Student: How can a nanobody grip this FeoA family protein from Alphaproteobacteria, when the site mixes greasy side chains with charged ones and exposed backbone?

The target sequence is: MTARICLGDTPCGFCGTIAAITVDGAHNGIPPAEIERRLLELGFVEGARVEVLHEGPVGKDPIAVRVDNATIALRRREAMSILVV

The starting nanobody is: EVQLVESGGGLVQAGDSLRLSCTASGRISSSSAMAWFRQAPGKEREFVSVIIRSIGFTDYADSVRGRFSISADSAKNTVYLQMNSLKPEDTAVYYCAVAREPSNLSVKAEEDYDHWGQGTQVTVSS

Folding the sequences together gives this model.
């Protein structure tokens, strides 16, 4: 039984699987649909494996995340749109 | 307030190497993106490379991948662009830029960069 959590709330070293993309607000003036599209282009799709590799020293932000074979830089507030199990 | 100064540009021949430097005045967080852009005559400014030191992240435009390498010296507040196997198509003014809250959602668009250097000319002749 695996509870779904936000990737933005996960610690460095977390490994999991993407369950859903749920964008509920704009970021820096970018509409939710466009944020979702960009996340999908970067490889954040249901079923993809993710790993939090590194985090910055202030606020544990930004994070370096491996998704499949790509390393992606995200802000934790952006990673809140990515649900994982 | 941050000021960026590029150096290392010049005239070289195809196949040569150059190393550009960008030194920041003032404090730049290791979590900021430091990037290189370039603008050829008559063309739009385009992304070249980016580094986010705190998470070990680097990325490159496809046109330079494998030939250019970005690195940083945190002790000197300096970022470098090593340009190998230069081609006439690399001729451009190269600009250093900083974004304070970077992510892959925004690191390749010039609109997301807060501070810019004045540029250094790189000319690659045949």
């Amino acid at each position: 039984m695996t509870a779904r959590i936000c990737l933005g709330d996960t610690p460095c070293g977390f490994c999991g699987t993407i369950a859903a993309i749920t964008v509920d607000g704009a970021h820096n003036g970018i509409p939710p649909a466009e944020i979702e599209r960009r996340l999908l282009e970067l490889g954040f799709v249901e079923g993809a494996r993710v790993e939090v590799l590194h985090e910055g020293p202030v606020g544990k932000d930004p994070i370096a995340v491996r998704v499949d074979n790509a390393t992606i830089a995200l802000r934790r507030r952006e990673a809140m749109s990515i649900l994982v199990v | 307030e941050v000021q960026l100064v590029e150096s290392g540009g010049g005239l070289v021949q195809a196949g040569d190497s150059l190393r550009l430097s960008c030194t920041a005045s003032g404090r730049i967080s290791s979590s900021s993106a430091m990037a290189w852009f370039r603008q050829a005559p008559g063309k739009e400014r385009e992304f070249v490379s980016v580094i986010i030191r705190s998470i070990g992240f680097t990325d490159y435009a496809d046109s330079v991948r494998g030939r250019f390498s970005i690195s940083a010296d945190s002790a000197k507040n300096t970022v470098y662009l090593q340009m190998n196997s230069l081609k006439p198509e690399d001729t451009a003014v190269y600009y250093c830029a900083v974004a304070r809250e970077p992510s892959n959602l925004s690191v390749k668009a010039e609109e997301d960069y807060d501070h810019w250097g004045q540029g250094t000319q790189v000319t690659v002749s045949s």

Tutor: It has to cover nonpolar surface while giving buried polar groups partners. Every structure and binding effect here is computed, not measured. Each round edits the best nanobody so far, the template, and numbering is sequential along each chain.

Student: I'm tempted to skip glutamate 101 to tryptophan with proline 102 to glutamine. Would I miss a better binder?

Tutor: No, predicted binding declines. In the binder's CDR3 loop, Glu101 forms a salt bridge with target Arg77, and Pro102 grazes target Arg75. The variant can't be placed reliably; losing that bridge may contribute.

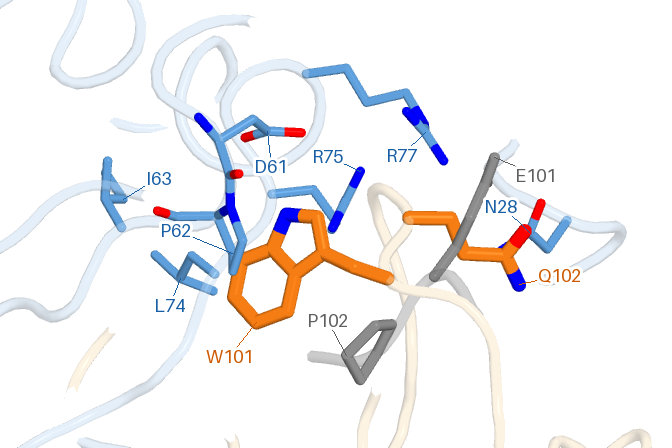
Glutamate 101 to tryptophan and proline 102 to glutamine are overlaid on the earlier pose near target Arg75 and Arg77, with old side chains gray, new orange and target residues blue. Only one of the repeated predictions is pictured each time, with dashes for its possible hydrogen bonds; some don't hold up in repeat predictions, and the text doesn't count them.

Student: Would isoleucine 55 to threonine with asparagine 104 to valine outcompete the template?

Tutor: No, it is predicted to lose. Ile55, in CDR2, rests against target residues including Pro62, Ile63 and Ala64, while binder Asn104 hydrogen-bonds to target Ala73. No dependable pose emerges, and either edit could be responsible.

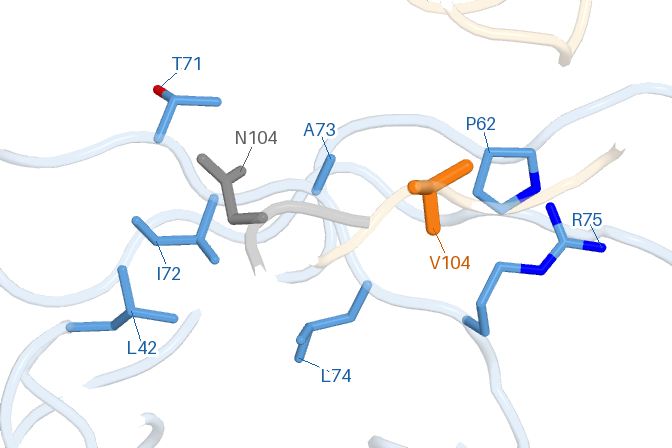
Asparagine 104 to valine is overlaid on the earlier pose near target Leu42 and Ala73.

Student: Would serine 103 to aspartate with leucine 105 to phenylalanine strengthen the grip?

Tutor: No, predicted binding stays roughly level. Position 103 trades a hydrogen bond with target Glu78 for a salt bridge with target Arg77, but Glu78's like charge is close. Phe105 packs more broadly yet loses the backbone bond to target Arg38. These effects may cancel.

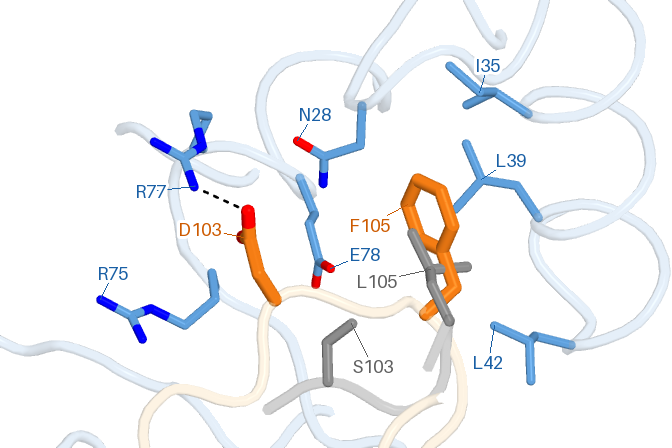
Serine 103 to aspartate and leucine 105 to phenylalanine appear with target Leu39, Arg77 and Glu78.

Student: Would dropping isoleucine 55 to lysine with proline 102 to valine cost me anything?

Tutor: No, expect weaker binding, with an uncertain pose. Lysine may be ill suited to isoleucine's largely nonpolar patch, though this pair doesn't isolate it.

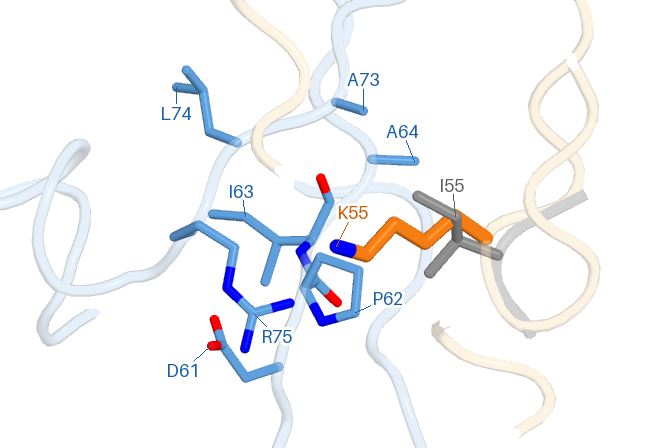
Isoleucine 55 to lysine is overlaid on the earlier pose near target Pro62 and Ala64.

Student: Would arginine 100 to leucine beat the template?

Tutor: Plausibly not; they are modelled as evenly matched. Neither side chain at this CDR3 position keeps in contact with the target.

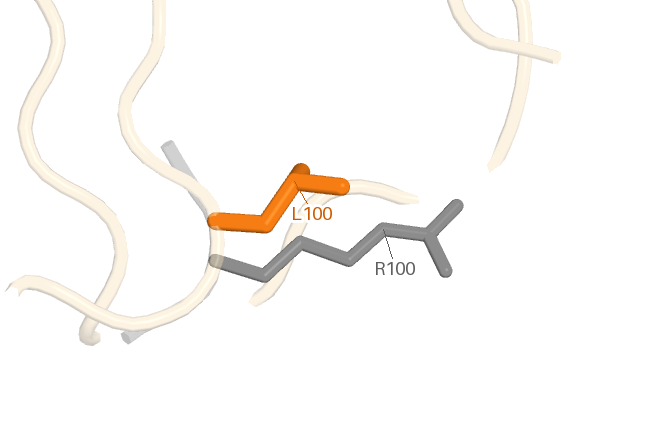
Arginine 100 to leucine appears with no target residue close enough to draw.

Student: Would serine 54 to glycine tighten binding?

Tutor: No, the predicted grip weakens. Ser54 brushes the target loop around Gly56 and Pro57. The variant's placement is unclear; glycine may make CDR2 too flexible.

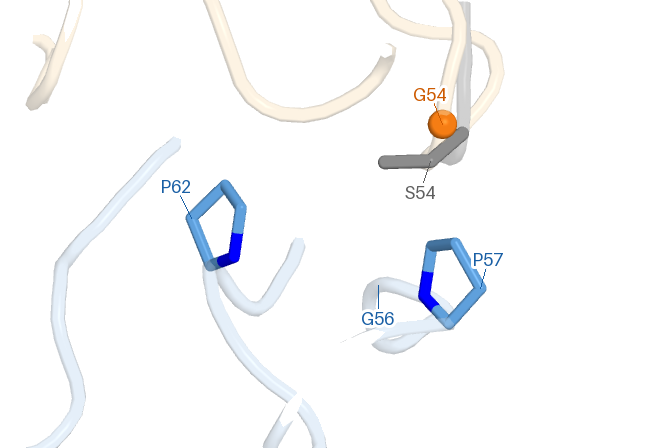
Serine 54 to glycine appears with target Gly56, Pro57 and Pro62.

Student: Would I miss an improvement by skipping leucine 105 to isoleucine?

Tutor: No, it is expected to bind about the same. Packing against target Arg38, Leu39 and Glu78 disappears, and the backbone hydrogen bond moves from Arg38 to Glu78. The contacts don't explain why that costs so little.

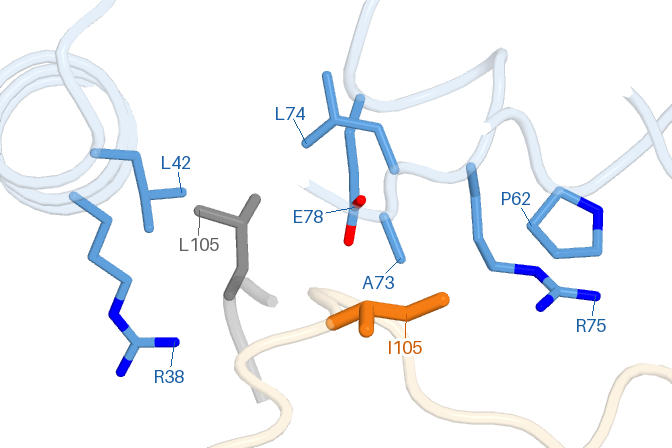
Leucine 105 to isoleucine appears with target Arg38 and Glu78.

Student: Would serine 31 to valine with asparagine 104 to aspartate outcompete the template?

Tutor: No, predictions have it losing, without a settled pose. Ser31, in CDR1, and Asn104 hydrogen-bond to the target backbone at Asp61 and Ala73, respectively. Neither new side chain can donate such a bond, which may matter.

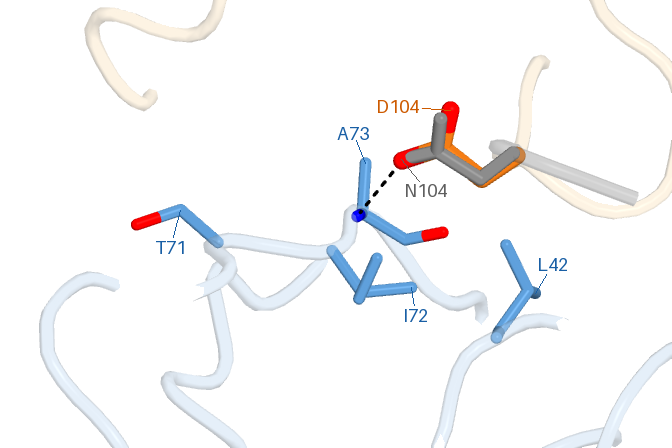
Asparagine 104 to aspartate appears with target Ile72 and Ala73.

Student: Would asparagine 104 to leucine strengthen the grip?

Tutor: Yes, predicted binding strengthens greatly, and this becomes the template. Leu104 gives up asparagine's bonds to target Ala73, lies against target Pro62, Ala73, Leu74 and Arg75, and bonds through its backbone to target Glu78. Binder Leu105 also reaches target Ile35. Burying nonpolar surface probably outweighs the lost bonds.

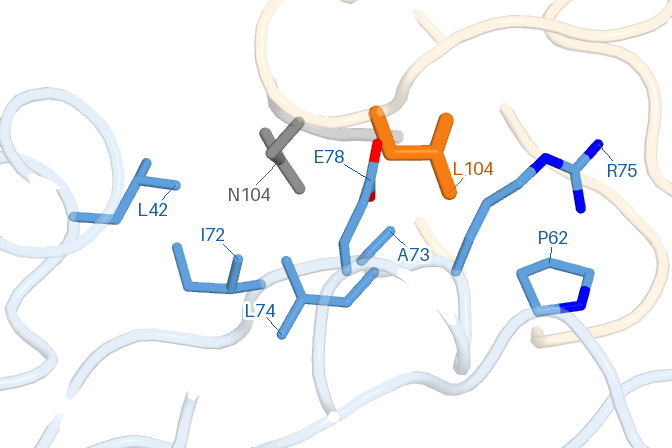
Asparagine 104 to leucine appears with target Pro62, Ala73, Leu74 and Arg75.

Student: Can I drop serine 54 to valine without missing a better binder?

Tutor: Drop it; predicted binding falls sharply, and no reliable pose remains. Serine's light touch near target Pro57 and Pro62 may not accommodate a nonpolar side chain that branches close to the backbone.

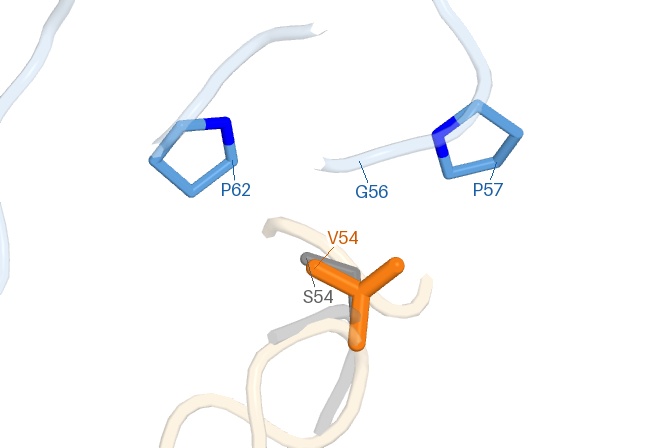
Serine 54 to valine appears with target Gly56, Pro57 and Pro62.

Student: Would glutamate 101 to aspartate with proline 102 to valine beat the template?

Tutor: Yes, it is predicted to win, and both edits carry forward. Asp101 forms a salt bridge with target Arg75, which glutamate only grazes. Val102 replaces proline's backbone bond to Arg75 with one to target Leu74's backbone, and meets target Pro62. Unlike proline, valine has a backbone NH to donate. The pose also shifts, with binder Ile55 and Phe57 leaving target Ala73 and gaining contacts with target His54, so neither edit earns sole credit.

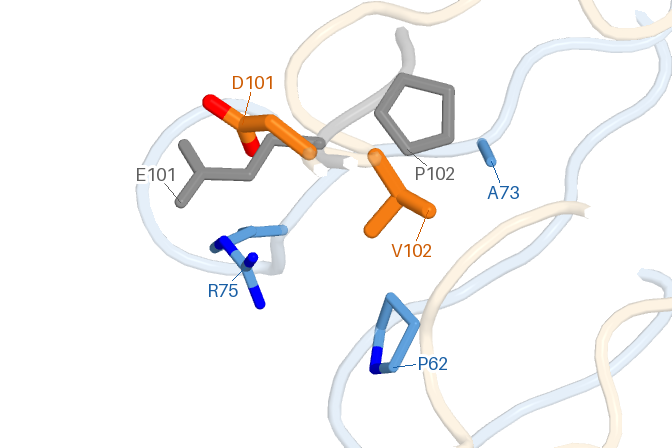
Glutamate 101 to aspartate and proline 102 to valine appear near target Pro62 and Arg75, with the old binder overlaid on the new pose.

Student: Would isoleucine 55 to arginine improve the hold?

Tutor: No, the computed grip is far weaker, and the pose is unresolved. Ile55 bonds through its backbone to target His54 and nestles against target Pro62 and Ala64. A long, charged side chain probably fits poorly, even with target Glu55 nearby.

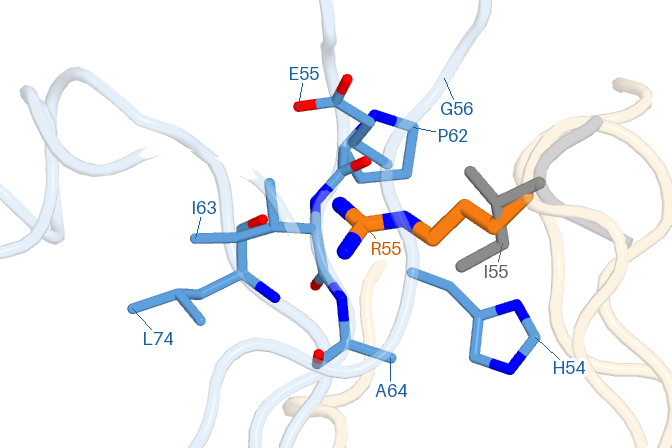
Isoleucine 55 to arginine is overlaid on the earlier pose near target His54, Glu55 and Pro62.

Student: Suppose I skip serine 54 to glutamine with phenylalanine 57 to leucine. Would I miss something?

Tutor: Yes, keep it; predicted binding improves, making this the template. Gln54 settles against target Pro62, which serine merely brushes. Leu57 keeps phenylalanine's contact with target His54 but loses target Ala64 and Thr71, and binder Leu104 leaves target Leu39. These contacts don't readily explain the gain.

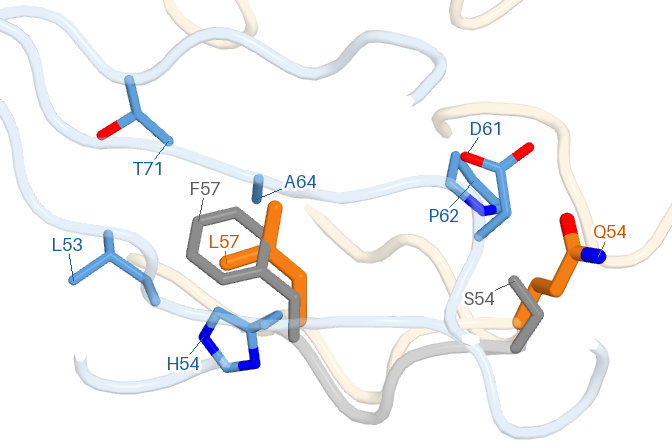
Serine 54 to glutamine and phenylalanine 57 to leucine appear with target His54 and Pro62.

Student: Would glycine 56 to proline with serine 106 to proline outcompete the template?

Tutor: No, it is expected to lose. Pro106 presses on target Leu42, which serine only skims, but binder positions 55 and 56 lose their backbone bonds to target His54, and Leu57 loses its packing there. Proline's rigidity and missing NH plausibly disrupt CDR2.

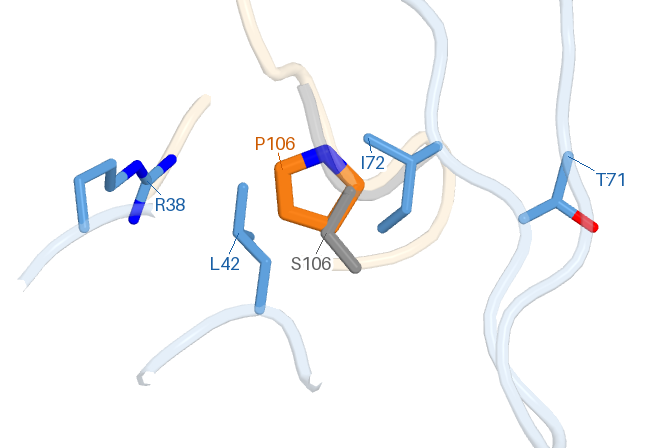
Serine 106 to proline appears with target Arg38 and Leu42.

Student: Would serine 106 to histidine with glutamate 110 to alanine strengthen binding?

Tutor: No, modelled binding hardly moves. His106 adds packing against target Ala70 and Ile72, apparently to little effect, while binder position 110 makes no lasting contact either way.

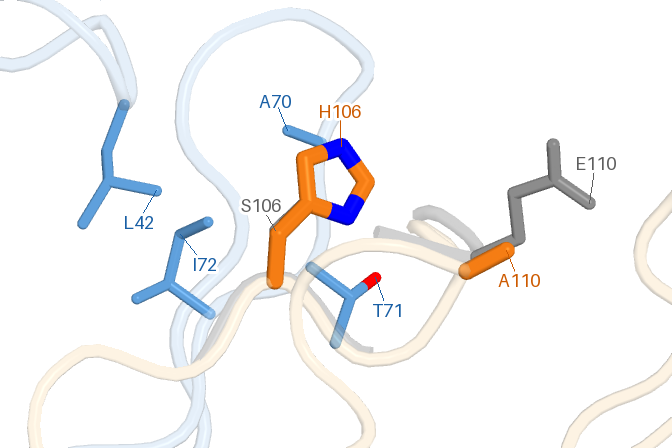
Serine 106 to histidine and glutamate 110 to alanine appear with target Ala70 and Ile72.

Student: Would omitting glutamine 54 to serine mean missing a better binder?

Tutor: No, predicted binding is similar, so Gln54 stays. Serine loosens the contact with target Pro62, and binder Gly56 loses its bond to target His54, while Leu104 regains target Leu39. The tie suggests that Leu57 supplies much of the earlier paired gain.

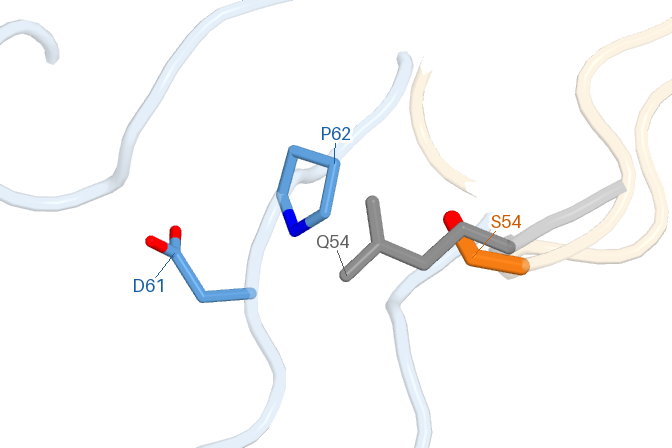
Glutamine 54 to serine appears with target Asp61 and Pro62.

Student: Which design is best overall?

Tutor: The one carrying serine 54 to glutamine, phenylalanine 57 to leucine, glutamate 101 to aspartate, proline 102 to valine and asparagine 104 to leucine. It is predicted to bind far better than the start, with a confidently modelled interface.

Its sequence is: EVQLVESGGGLVQAGDSLRLSCTASGRISSSSAMAWFRQAPGKEREFVSVIIRQIGLTDYADSVRGRFSISADSAKNTVYLQMNSLKPEDTAVYYCAVARDVSLLSVKAEEDYDHWGQGTQVTVSS

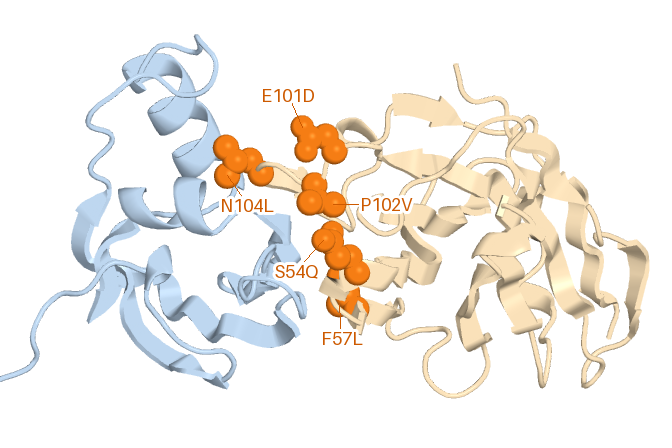
The final complex shows the target in pale blue, the binder in pale orange and the changed side chains as orange spheres.

Student: So what does this target want from a binder?

Tutor: The predictions favor nonpolar packing framed by backbone hydrogen bonds. In CDR3, that means leucine at 104, which in the final complex lies against target Arg38, Leu42, Leu74 and Glu78. Binder Val102, Leu104, Leu105 and Val107 pair their backbones with the target strand at Leu74, Ala73 and Thr71. Charges find partners too: binder Ser103 bonds to target Glu78, and binder Asp112 to target Arg38. Asp101 arrives in a favored pair, though its salt bridge isn't evident in the final complex.

In CDR2, they favor isoleucine at 55, glycine at 56 and probably leucine at 57, all gathered around target His54, with polar serine or glutamine at 54. They argue against glycine or valine at 54 and arginine at 55. Less certainly, because those edits come in pairs, they also disfavor lysine or threonine at 55, proline at 56, and valine or aspartate at 104.